# Reading a nanobody interface on an anti-sigma factor antagonist, one mutation at a time

The surface covered here is a mostly greasy patch made of helical residues and the loops beside them. Phenylalanine, valine, leucine and alanine give it its oily character, a tyrosine adds an aromatic face, and serines, threonines and glutamines offer hydrogen bonds. Arginines sit among them. The target is an anti-sigma factor antagonist from Treponema, and the sequence shown may be only one domain of it. The binder is a nanobody, a single antibody domain that makes contact mainly through three loops, CDR1, CDR2 and CDR3.

Structures and binding changes alike come from a structure prediction model; nothing here was measured in the lab. Residues are numbered sequentially along each chain as shown, not by an antibody scheme.

Target sequence: MTITENKSSNSLELVISGRLDTGTAPELEAKLKQIDKDTQTLYLNLQNIQYISSAGLRVVLLAHKLMLPTGGKMIIRSPSAFTKQVLEATGMDSILTVE

Starting nanobody: QVQLVESGGGLVQAGGSLRLSCTASGRTSGTLYMAWFRQAPGKEREFLATVIWSNGKTYYMDSVKGRFTISRDKGKNTVYLQMDSLKPEDTAVYYCTAMRGGEDLPEYWGQGTQVTVSS

Predicted starting complex, target first:
Amino acid sequence: MTITENKSSNSLELVISGRLDTGTAPELEAKLKQIDKDTQTLYLNLQNIQYISSAGLRVVLLAHKLMLPTGGKMIIRSPSAFTKQVLEATGMDSILTVE
Amino acid sequence: QVQLVESGGGLVQAGGSLRLSCTASGRTSGTLYMAWFRQAPGKEREFLATVIWSNGKTYYMDSVKGRFTISRDKGKNTVYLQMDSLKPEDTAVYYCTAMRGGEDLPEYWGQGTQVTVSS
Repeated sequence: MTITENKSSNSLELVISGRLDTGTAPELEAKLKQIDKDTQTLYLNLQNIQYISSAGLRVVLLAHKLMLPTGGKMIIRSPSAFTKQVLEATGMDSILTVE
Repeated sequence: QVQLVESGGGLVQAGGSLRLSCTASGRTSGTLYMAWFRQAPGKEREFLATVIWSNGKTYYMDSVKGRFTISRDKGKNTVYLQMDSLKPEDTAVYYCTAMRGGEDLPEYWGQGTQVTVSS
């Protein structure tokens, strides 16, 4: 798994590649916990994620929850058709913003 | 708890076919998807295909698309992997996995079934 950071004024985009599962989710979690407090918009770009497990979904939910206390938001970009189906099936599409 | 049991593995010649089955037992209500992975000796575990349990939609890695077909039988709590045009590089232990709905989104793995493709 690779994570590419794209910063702009008050936003951060994390472009994540590979699988988001039990073996890889901790690396993303560690990155999320280091995000500058000034970040107003966090983008998780999932265009290069082919598979997401329950561990991956928990880290996505963590990203959403980390943005709440600061008044910011987390936005998912470009999820695959499979990832979209999983988000719908778990009800996370009603909580998360997907572009 | 959910238990997953794979079957249908074995030895087959290149160009042949096998059909794997994986049957779920226990607390199977609320299954969100089931999927197949494989692991060849000395390699990382590889995702192959998945089926969404409620609507039957399927998704495949490009490496197996056109040769492998995932399907499900909801009444039997069983997912299948039909493997056609097998190559020696398909030799691996094949695992099924399932994710169930609920608060913690529990996920389960089978013990695996060996597939060996001889040249």

In the starting model, binder Tyr33 in CDR1 packs on target Tyr51, Phe82 and Val86. CDR2 supplies Thr50, Ile52 and Tyr59 around target Phe82, and Asn55 hydrogen-bonds to target Gln85. In CDR3, Met99 and Leu105 cover target Leu57 and its neighbours, while Glu107 hydrogen-bonds to target Ser54. Each step below tries one mutation, or a pair, on the current lead, which at first is this starting design.

1. Is this binder predicted to be improved by Leu32→Tyr, in CDR1?

Result: It appears not; predicted binding worsens greatly, and the starting design stays the current lead. Leu32 sits at the edge of the interface, only just reaching target Ala89 and Thr90. With Tyr32 the model no longer places the nanobody with confidence. Tyrosine is much larger than leucine and carries a polar hydroxyl, so it may simply be too big for this spot.

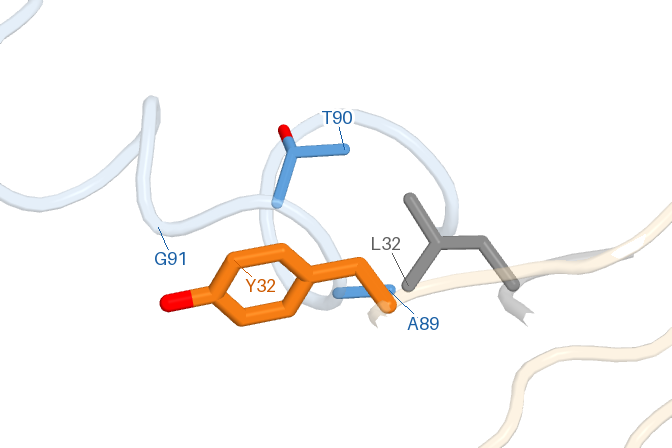
Leu32→Tyr in close-up, with the old side chain gray, the new one orange, and target residues Ala89, Thr90 and Gly91 blue. Dashes in these pictures mark polar contacts in a single prediction; the discussion ignores those that don't recur across predictions.

2. I'd welcome your opinion on whether Tyr59→Ile, in CDR2, pushes the predicted affinity of the binder up or down.

Result: Down, and by a large margin; the current lead is unchanged. Tyr59 packs on target Ala81 and Phe82. Isoleucine is greasy but has no aromatic ring, and the model finds no reliable placement for the variant. The likely loss is the broad, flat face that tyrosine offers to Phe82.

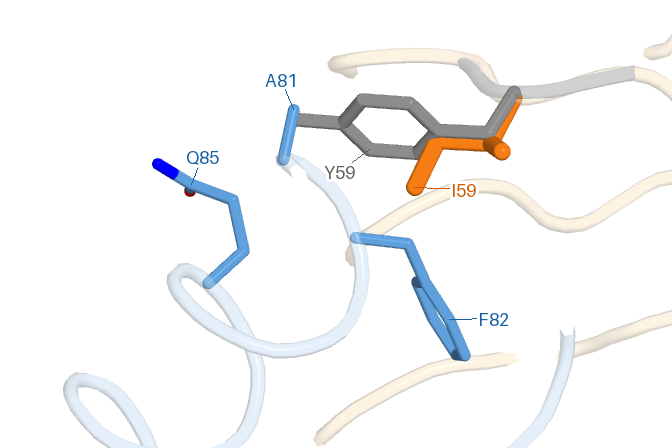
Tyr59→Ile laid onto the earlier design's pose, near target residues Ala81, Phe82 and Gln85.

3. Is the Tyr59→Leu variant predicted to be the better binder here?

Result: No, predicted far worse, so the starting design still leads. The same contacts with target Ala81 and Phe82 are at stake, and again the binding pose becomes uncertain. Leucine, like isoleucine, is oily but not aromatic, which suggests that greasiness alone does not replace the ring.

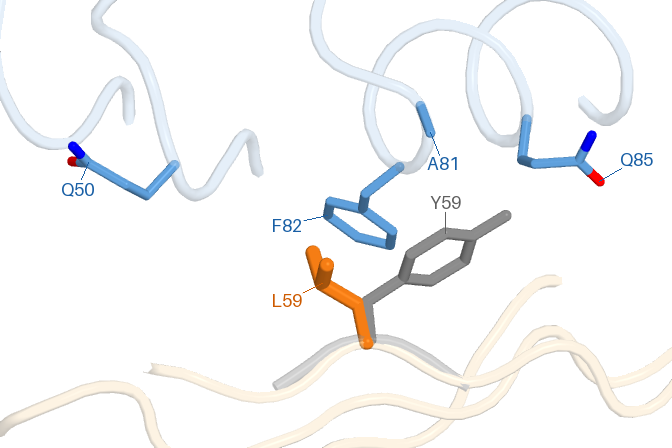
Tyr59→Leu laid onto the earlier design's pose, near target residues Gln50, Ala81, Phe82 and Gln85.

4. Up, down, or flat: predicted binding after Asn55→Arg, in CDR2?

Result: Down, heavily; the lead does not change. Asn55 hydrogen-bonds to target Gln85, an uncharged partner. Arginine is longer and positively charged, and the model cannot settle on a pose for it. A plausible reading is that a small, neutral side chain suits Gln85 better than a large charged one.

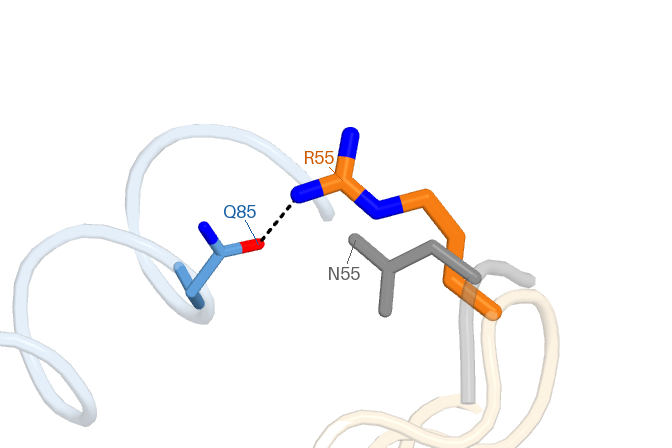
Asn55→Arg in close-up, facing target residue Gln85.

5. Rank Thr97→Ile, in CDR3, against the current lead: which is predicted to bind the target more strongly?

Result: The current lead, by a wide margin, and it is kept. Thr97 makes only marginal contact with target Tyr51, yet the isoleucine variant loses its confident placement. Isoleucine is larger and lacks threonine's hydroxyl, but so slight a contact does not explain so large a drop.

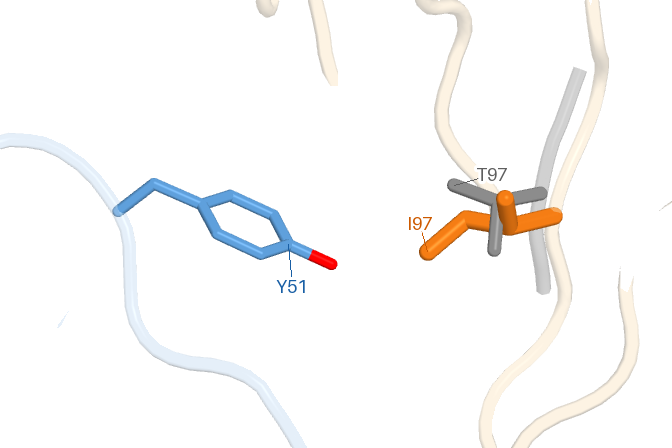
Thr97→Ile in close-up, beside target residue Tyr51.

6. Is this binder predicted to be improved by Asn55→Asp?

Result: It appears not; predicted binding falls sharply and the starting design remains in front. Aspartate is almost the same size as asparagine but negatively charged. The hydrogen bond from Asn55 to target Gln85 is no longer supported by a trustworthy pose. Since the size barely changes, the added charge is the likelier problem.

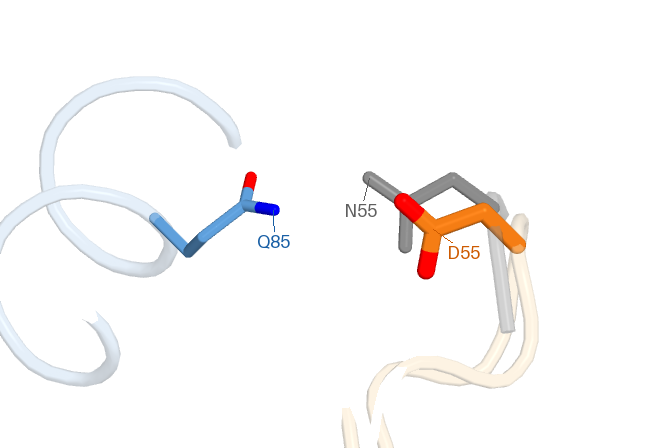
Asn55→Asp in close-up, facing target residue Gln85.

7. I'd welcome your opinion on whether Ile52→Val, in CDR2, moves the predicted affinity up or down.

Result: Down, plainly though not drastically; the lead holds. Ile52 packs on target Phe82 and Gln85. Valine keeps the greasy, branched character but is one carbon smaller, and the model is no longer sure where the binder sits. Slightly thinner packing against Phe82 may be the cost.

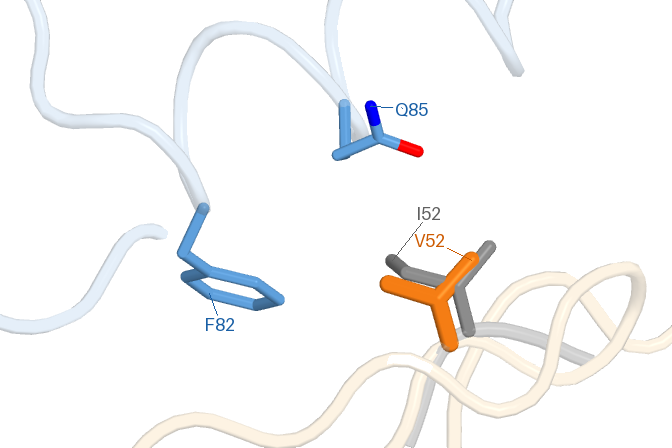
Ile52→Val in close-up, near target residues Phe82 and Gln85.

8. Is the Glu107→Gly variant, changed in CDR3, predicted to be the better binder?

Result: No, predicted far worse, and the current lead stays. Glu107 hydrogen-bonds to target Ser54. Glycine has no side chain to make that bond, and the variant has no dependable pose. Losing the polar group is the simplest explanation, though glycine also makes a loop more flexible.

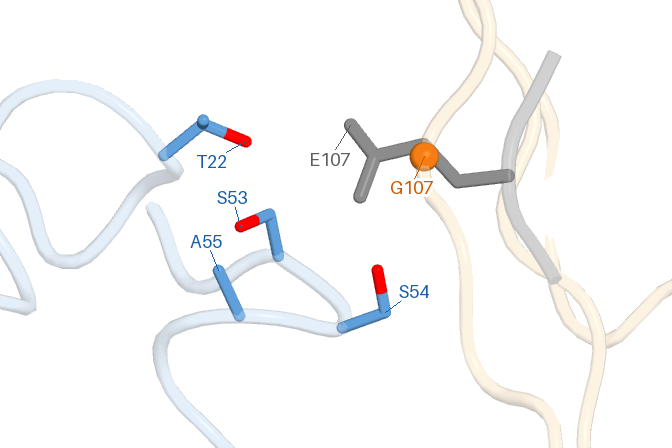
Glu107→Gly in close-up, near target residues Thr22, Ser53, Ser54 and Ala55.

9. Up, down, or flat: predicted binding after Thr50→Lys, at the start of CDR2?

Result: Down, by a large amount; the starting design is still the one to beat. Thr50 packs on target Phe82. Lysine brings a long, positively charged chain to that oily ring, and the predicted complex loses its definition. A charge here is probably poorly matched to its surroundings.

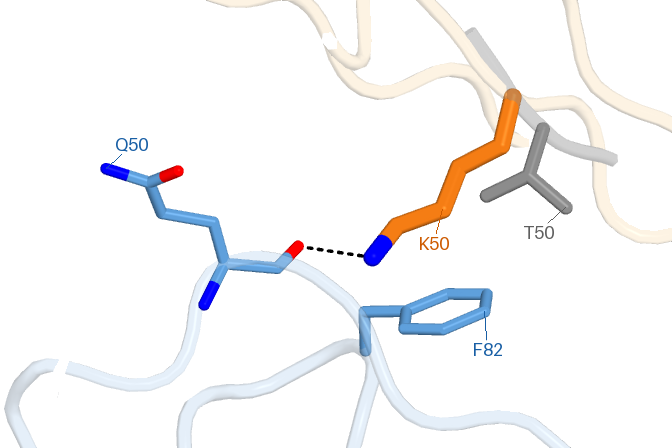
Thr50→Lys in close-up, near target residues Gln50 and Phe82.

10. Rank Thr50→Pro against the current lead: which is predicted to bind more strongly?

Result: The variant, by a large margin; it becomes the current lead. Pro50 still packs on target Phe82, as Thr50 did. Around it, binder Phe47 now also packs on target Gln50 and Phe82, and binder Glu44 forms a salt bridge with target Arg19. Proline is nonpolar and rigid, which may suit this position and help its neighbours settle.

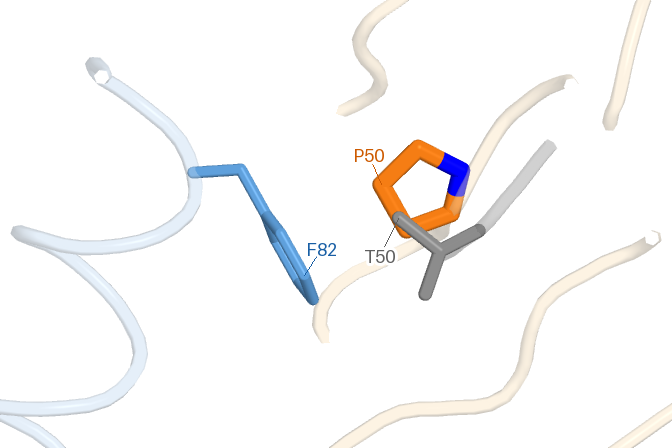
Thr50→Pro in close-up, against target residue Phe82.

11. Is this binder, now carrying Pro50, predicted to be improved by Asp104→Asn, in CDR3?

Result: It appears not; predicted strength is about the same, and the Pro50 design stays the lead. Asp104 touches target Arg58 through its backbone, and Asn104 keeps that hydrogen bond while adding a backbone one to target Ser54. Removing the negative charge costs little, perhaps because the side chain was not making the contact.

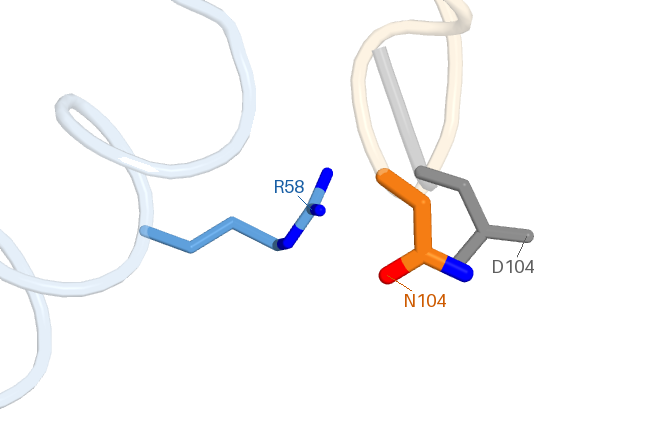
Asp104→Asn in close-up, near target residue Arg58.

12. I'd welcome your opinion on whether the pair Glu103→Tyr and Leu105→Thr, both in CDR3, pushes predicted affinity up or down.

Result: Up, clearly; the double mutant becomes the current lead. Glu103 had no steady contact, whereas Tyr103 packs on target Leu57, Arg58 and Leu61 and makes a backbone hydrogen bond to Arg58. Thr105 keeps the backbone bond to target Ser54 but gives up leucine's packing on Ser54, Leu57 and Thr90. Glu107 now hydrogen-bonds to target Thr22, while the Glu44 salt bridge disappears. The new aromatic packing may outweigh what is lost, but the two mutations were not tested apart.

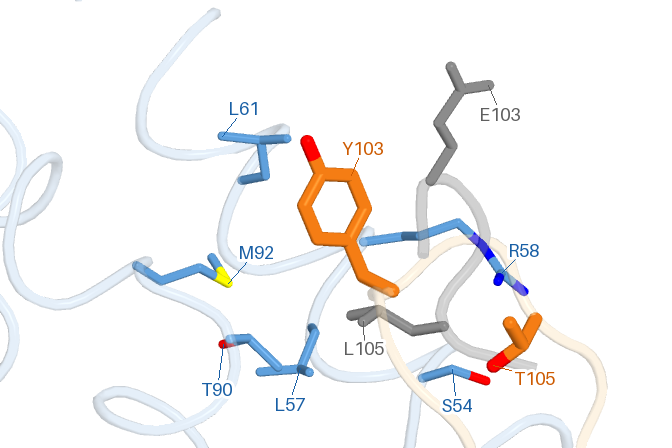
Glu103→Tyr and Leu105→Thr in close-up, near target residues Ser54, Leu57, Arg58, Leu61, Thr90 and Met92.

13. Is the Leu32→Ile variant predicted to be the better binder here?

Result: Yes, predicted better, and it takes over as the current lead. Leu32 had only a light touch on target Ala89 and Thr90; Ile32 packs on both. Elsewhere, Met99 gains packing on target Val86 and the Thr105 backbone gains a bond to Arg58, while Tyr103 loses Leu57. Isoleucine is the same size as leucine but branches differently, and that shape may fit this edge better.

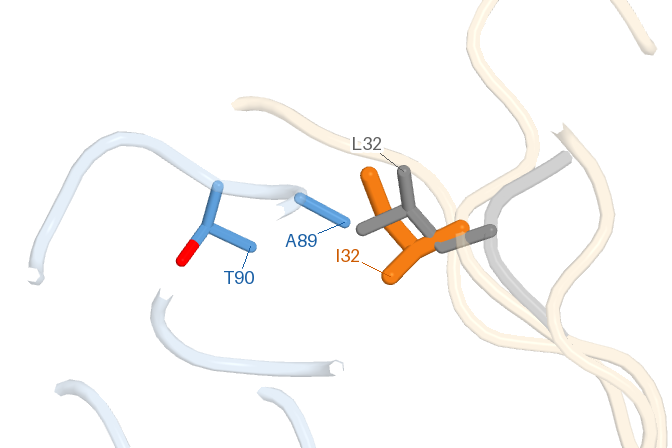
Leu32→Ile in close-up, near target residues Ala89 and Thr90.

14. Up, down, or flat: predicted binding after Tyr33→Asp together with Ile52→Phe?

Result: Down, steeply; the Ile32 design is retained. Tyr33 packs on target Tyr51, Phe82 and Val86, and its side chain hydrogen-bonds to Tyr51 and to the backbone of Ile52. Binder Ile52 packs on target Phe82 and Gln85. With both replaced, the pose is lost. A small, charged aspartate is a poor stand-in for an aromatic ring on an oily surface, but the share due to each mutation is unknown.

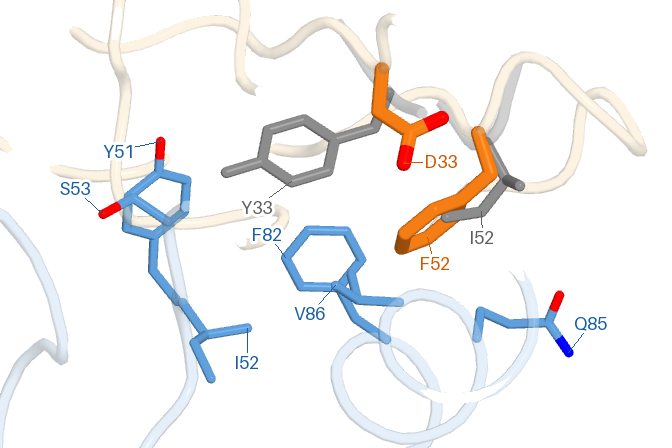
Tyr33→Asp and Ile52→Phe laid onto the earlier design's pose, near target residues Tyr51, Ile52, Ser53, Phe82, Gln85 and Val86.

15. Rank Pro50→Arg against the current lead: which is predicted to bind the target more strongly?

Result: The current lead, by far, so Pro50 stays. Its packing on target Phe82 gives way to a variant the model cannot place convincingly. Arginine, like the lysine tried here earlier, is long and positively charged, which again looks unsuited to a position facing Phe82.

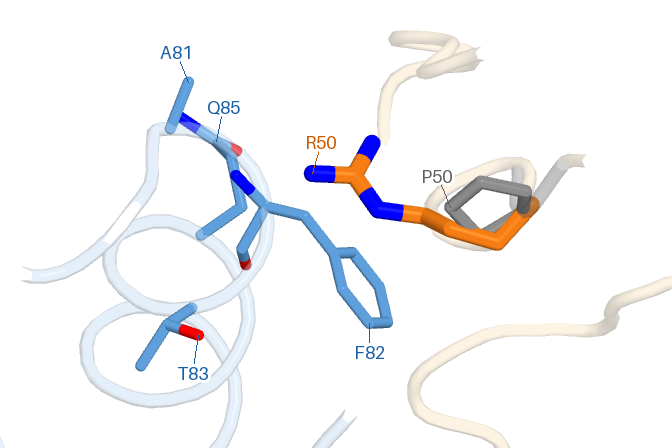
Pro50→Arg laid onto the earlier design's pose, near target residues Ala81, Phe82, Thr83 and Gln85.

16. Is this binder predicted to be improved by Tyr33→Phe plus Tyr59→Phe?

Result: It appears not; nothing much changes, and the current lead is kept. Phe33 loses both hydrogen bonds but still packs on target Tyr51, Phe82 and Val86. Phe59 keeps its packing on Ala81, Phe82 and Gln85. Tyr103 gains contacts with Leu57 and Met92, while the Thr105 backbone loses Arg58. The rings seem to matter more than the hydroxyls, at least when both are removed together.

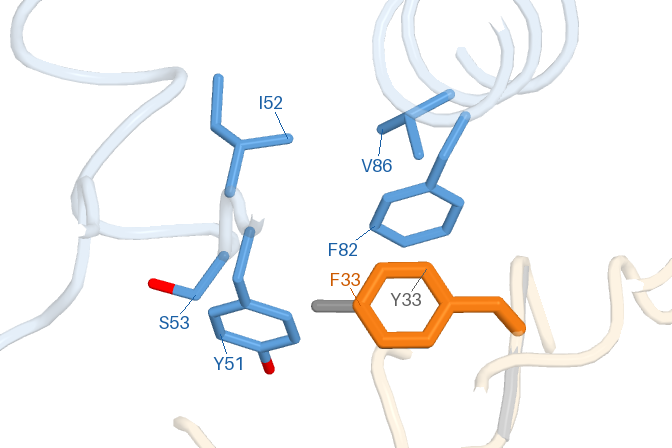
Tyr33→Phe in close-up, near target residues Tyr51, Ile52, Ser53, Phe82 and Val86.

17. I'd welcome your opinion on whether Tyr33→Arg with Pro50→Tyr moves predicted affinity up or down.

Result: Down, by a wide margin; the lead stands. The packing of Tyr33 on target Tyr51, Phe82 and Val86, and of Pro50 on Phe82, is no longer confidently modelled. Arginine puts a positive charge where an aromatic ring had been, a likely handicap, though the bulky tyrosine at 50 could be equally to blame.

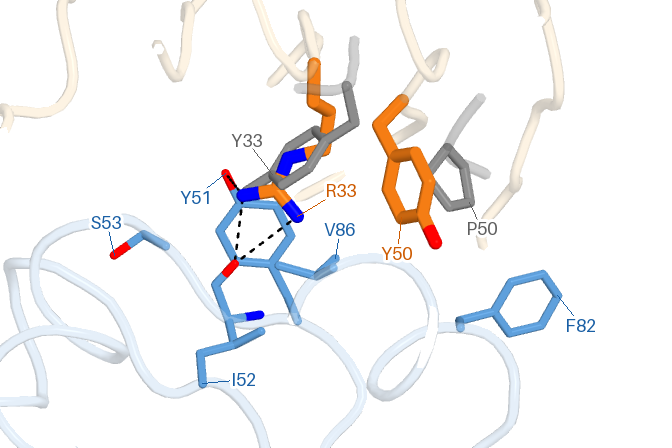
Tyr33→Arg and Pro50→Tyr in close-up, near target residues Tyr51, Ile52, Ser53, Phe82 and Val86.

18. Is the Tyr33→His, Pro50→Val variant predicted to be the better binder?

Result: No, predicted far worse, and the current lead remains. Here many contacts survive: His33 packs on target Tyr51 and Phe82 and still bonds to the backbone of Ile52, and Val50 still packs on Phe82. Lost are the contacts of residue 33 with Val86 and its hydrogen bond to Tyr51, along with Phe47 on Phe82, Tyr59 on Gln85 and the Thr105 backbone bond to Ser54. Histidine's smaller, more polar ring may cover the oily patch less well, but the pair cannot be separated.

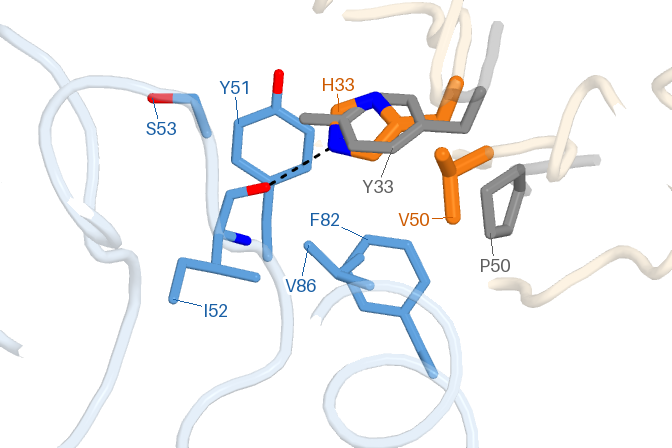
Tyr33→His and Pro50→Val in close-up, near target residues Tyr51, Ile52, Ser53, Phe82 and Val86.

19. Up, down, or flat: predicted binding after Ile32→Met?

Result: Down, plainly; Ile32 is kept. Met32 still packs on target Ala89 and Thr90, and Tyr103 even regains Leu57, while the Thr105 backbone loses its bond to Arg58. These contacts do not clearly explain the drop. Methionine's longer, more flexible chain may be a less settled fit.

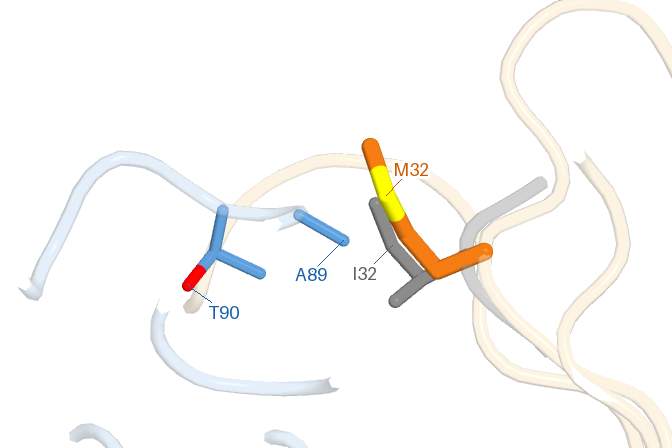
Ile32→Met in close-up, near target residues Ala89 and Thr90.

The best design overall is therefore the one reached with Leu32→Ile, which also carries Thr50→Pro, Glu103→Tyr and Leu105→Thr. It is predicted to bind far better than the starting nanobody, and its modelled interface is confident.

Final nanobody: QVQLVESGGGLVQAGGSLRLSCTASGRTSGTIYMAWFRQAPGKEREFLAPVIWSNGKTYYMDSVKGRFTISRDKGKNTVYLQMDSLKPEDTAVYYCTAMRGGYDTPEYWGQGTQVTVSS

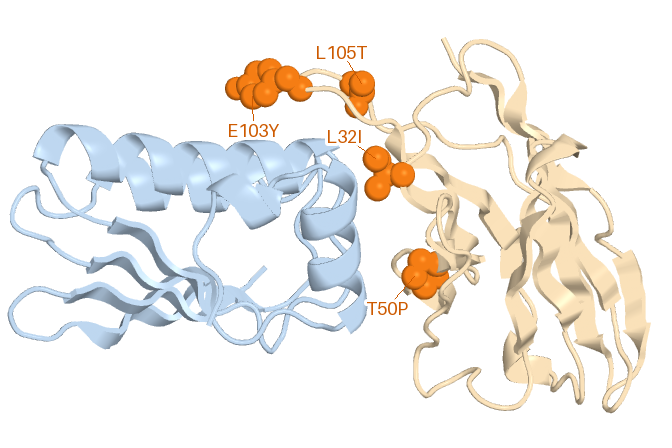
The whole final complex, with the target pale blue, the nanobody pale orange, and the side chains that differ from the start shown as orange spheres.

What does this target want from a binder? The predictions favor aromatic rings around target Phe82. Position 59 wants one: isoleucine and leucine both fail there, while phenylalanine is tolerated alongside Phe33. Position 33 also appears to want a large ring over Tyr51, Phe82 and Val86; aspartate, arginine and histidine all fared badly, though always with a second mutation. Position 52 favors isoleucine over the smaller valine, and phenylalanine there was tried only in a failing pair.

Position 50 favors proline. Lysine and arginine are best avoided, while tyrosine and valine remain unproven because each was paired with a change at 33. Position 55, facing Gln85, favors neutral asparagine over either charge. At the edge formed by Ala89 and Thr90, position 32 favors isoleucine over leucine, methionine or tyrosine.

In CDR3, the predictions favor keeping Glu107 for its polar contacts and leaving Thr97 alone, even though its role is unclear. Tyr103 with Thr105 is a good combination over Leu57, Arg58, Leu61 and Ser54, with the credit still shared. Position 104 tolerates asparagine as well as aspartate. The broad lesson is to match the greasy center with rings and compact nonpolar side chains, and to keep charge away from Phe82.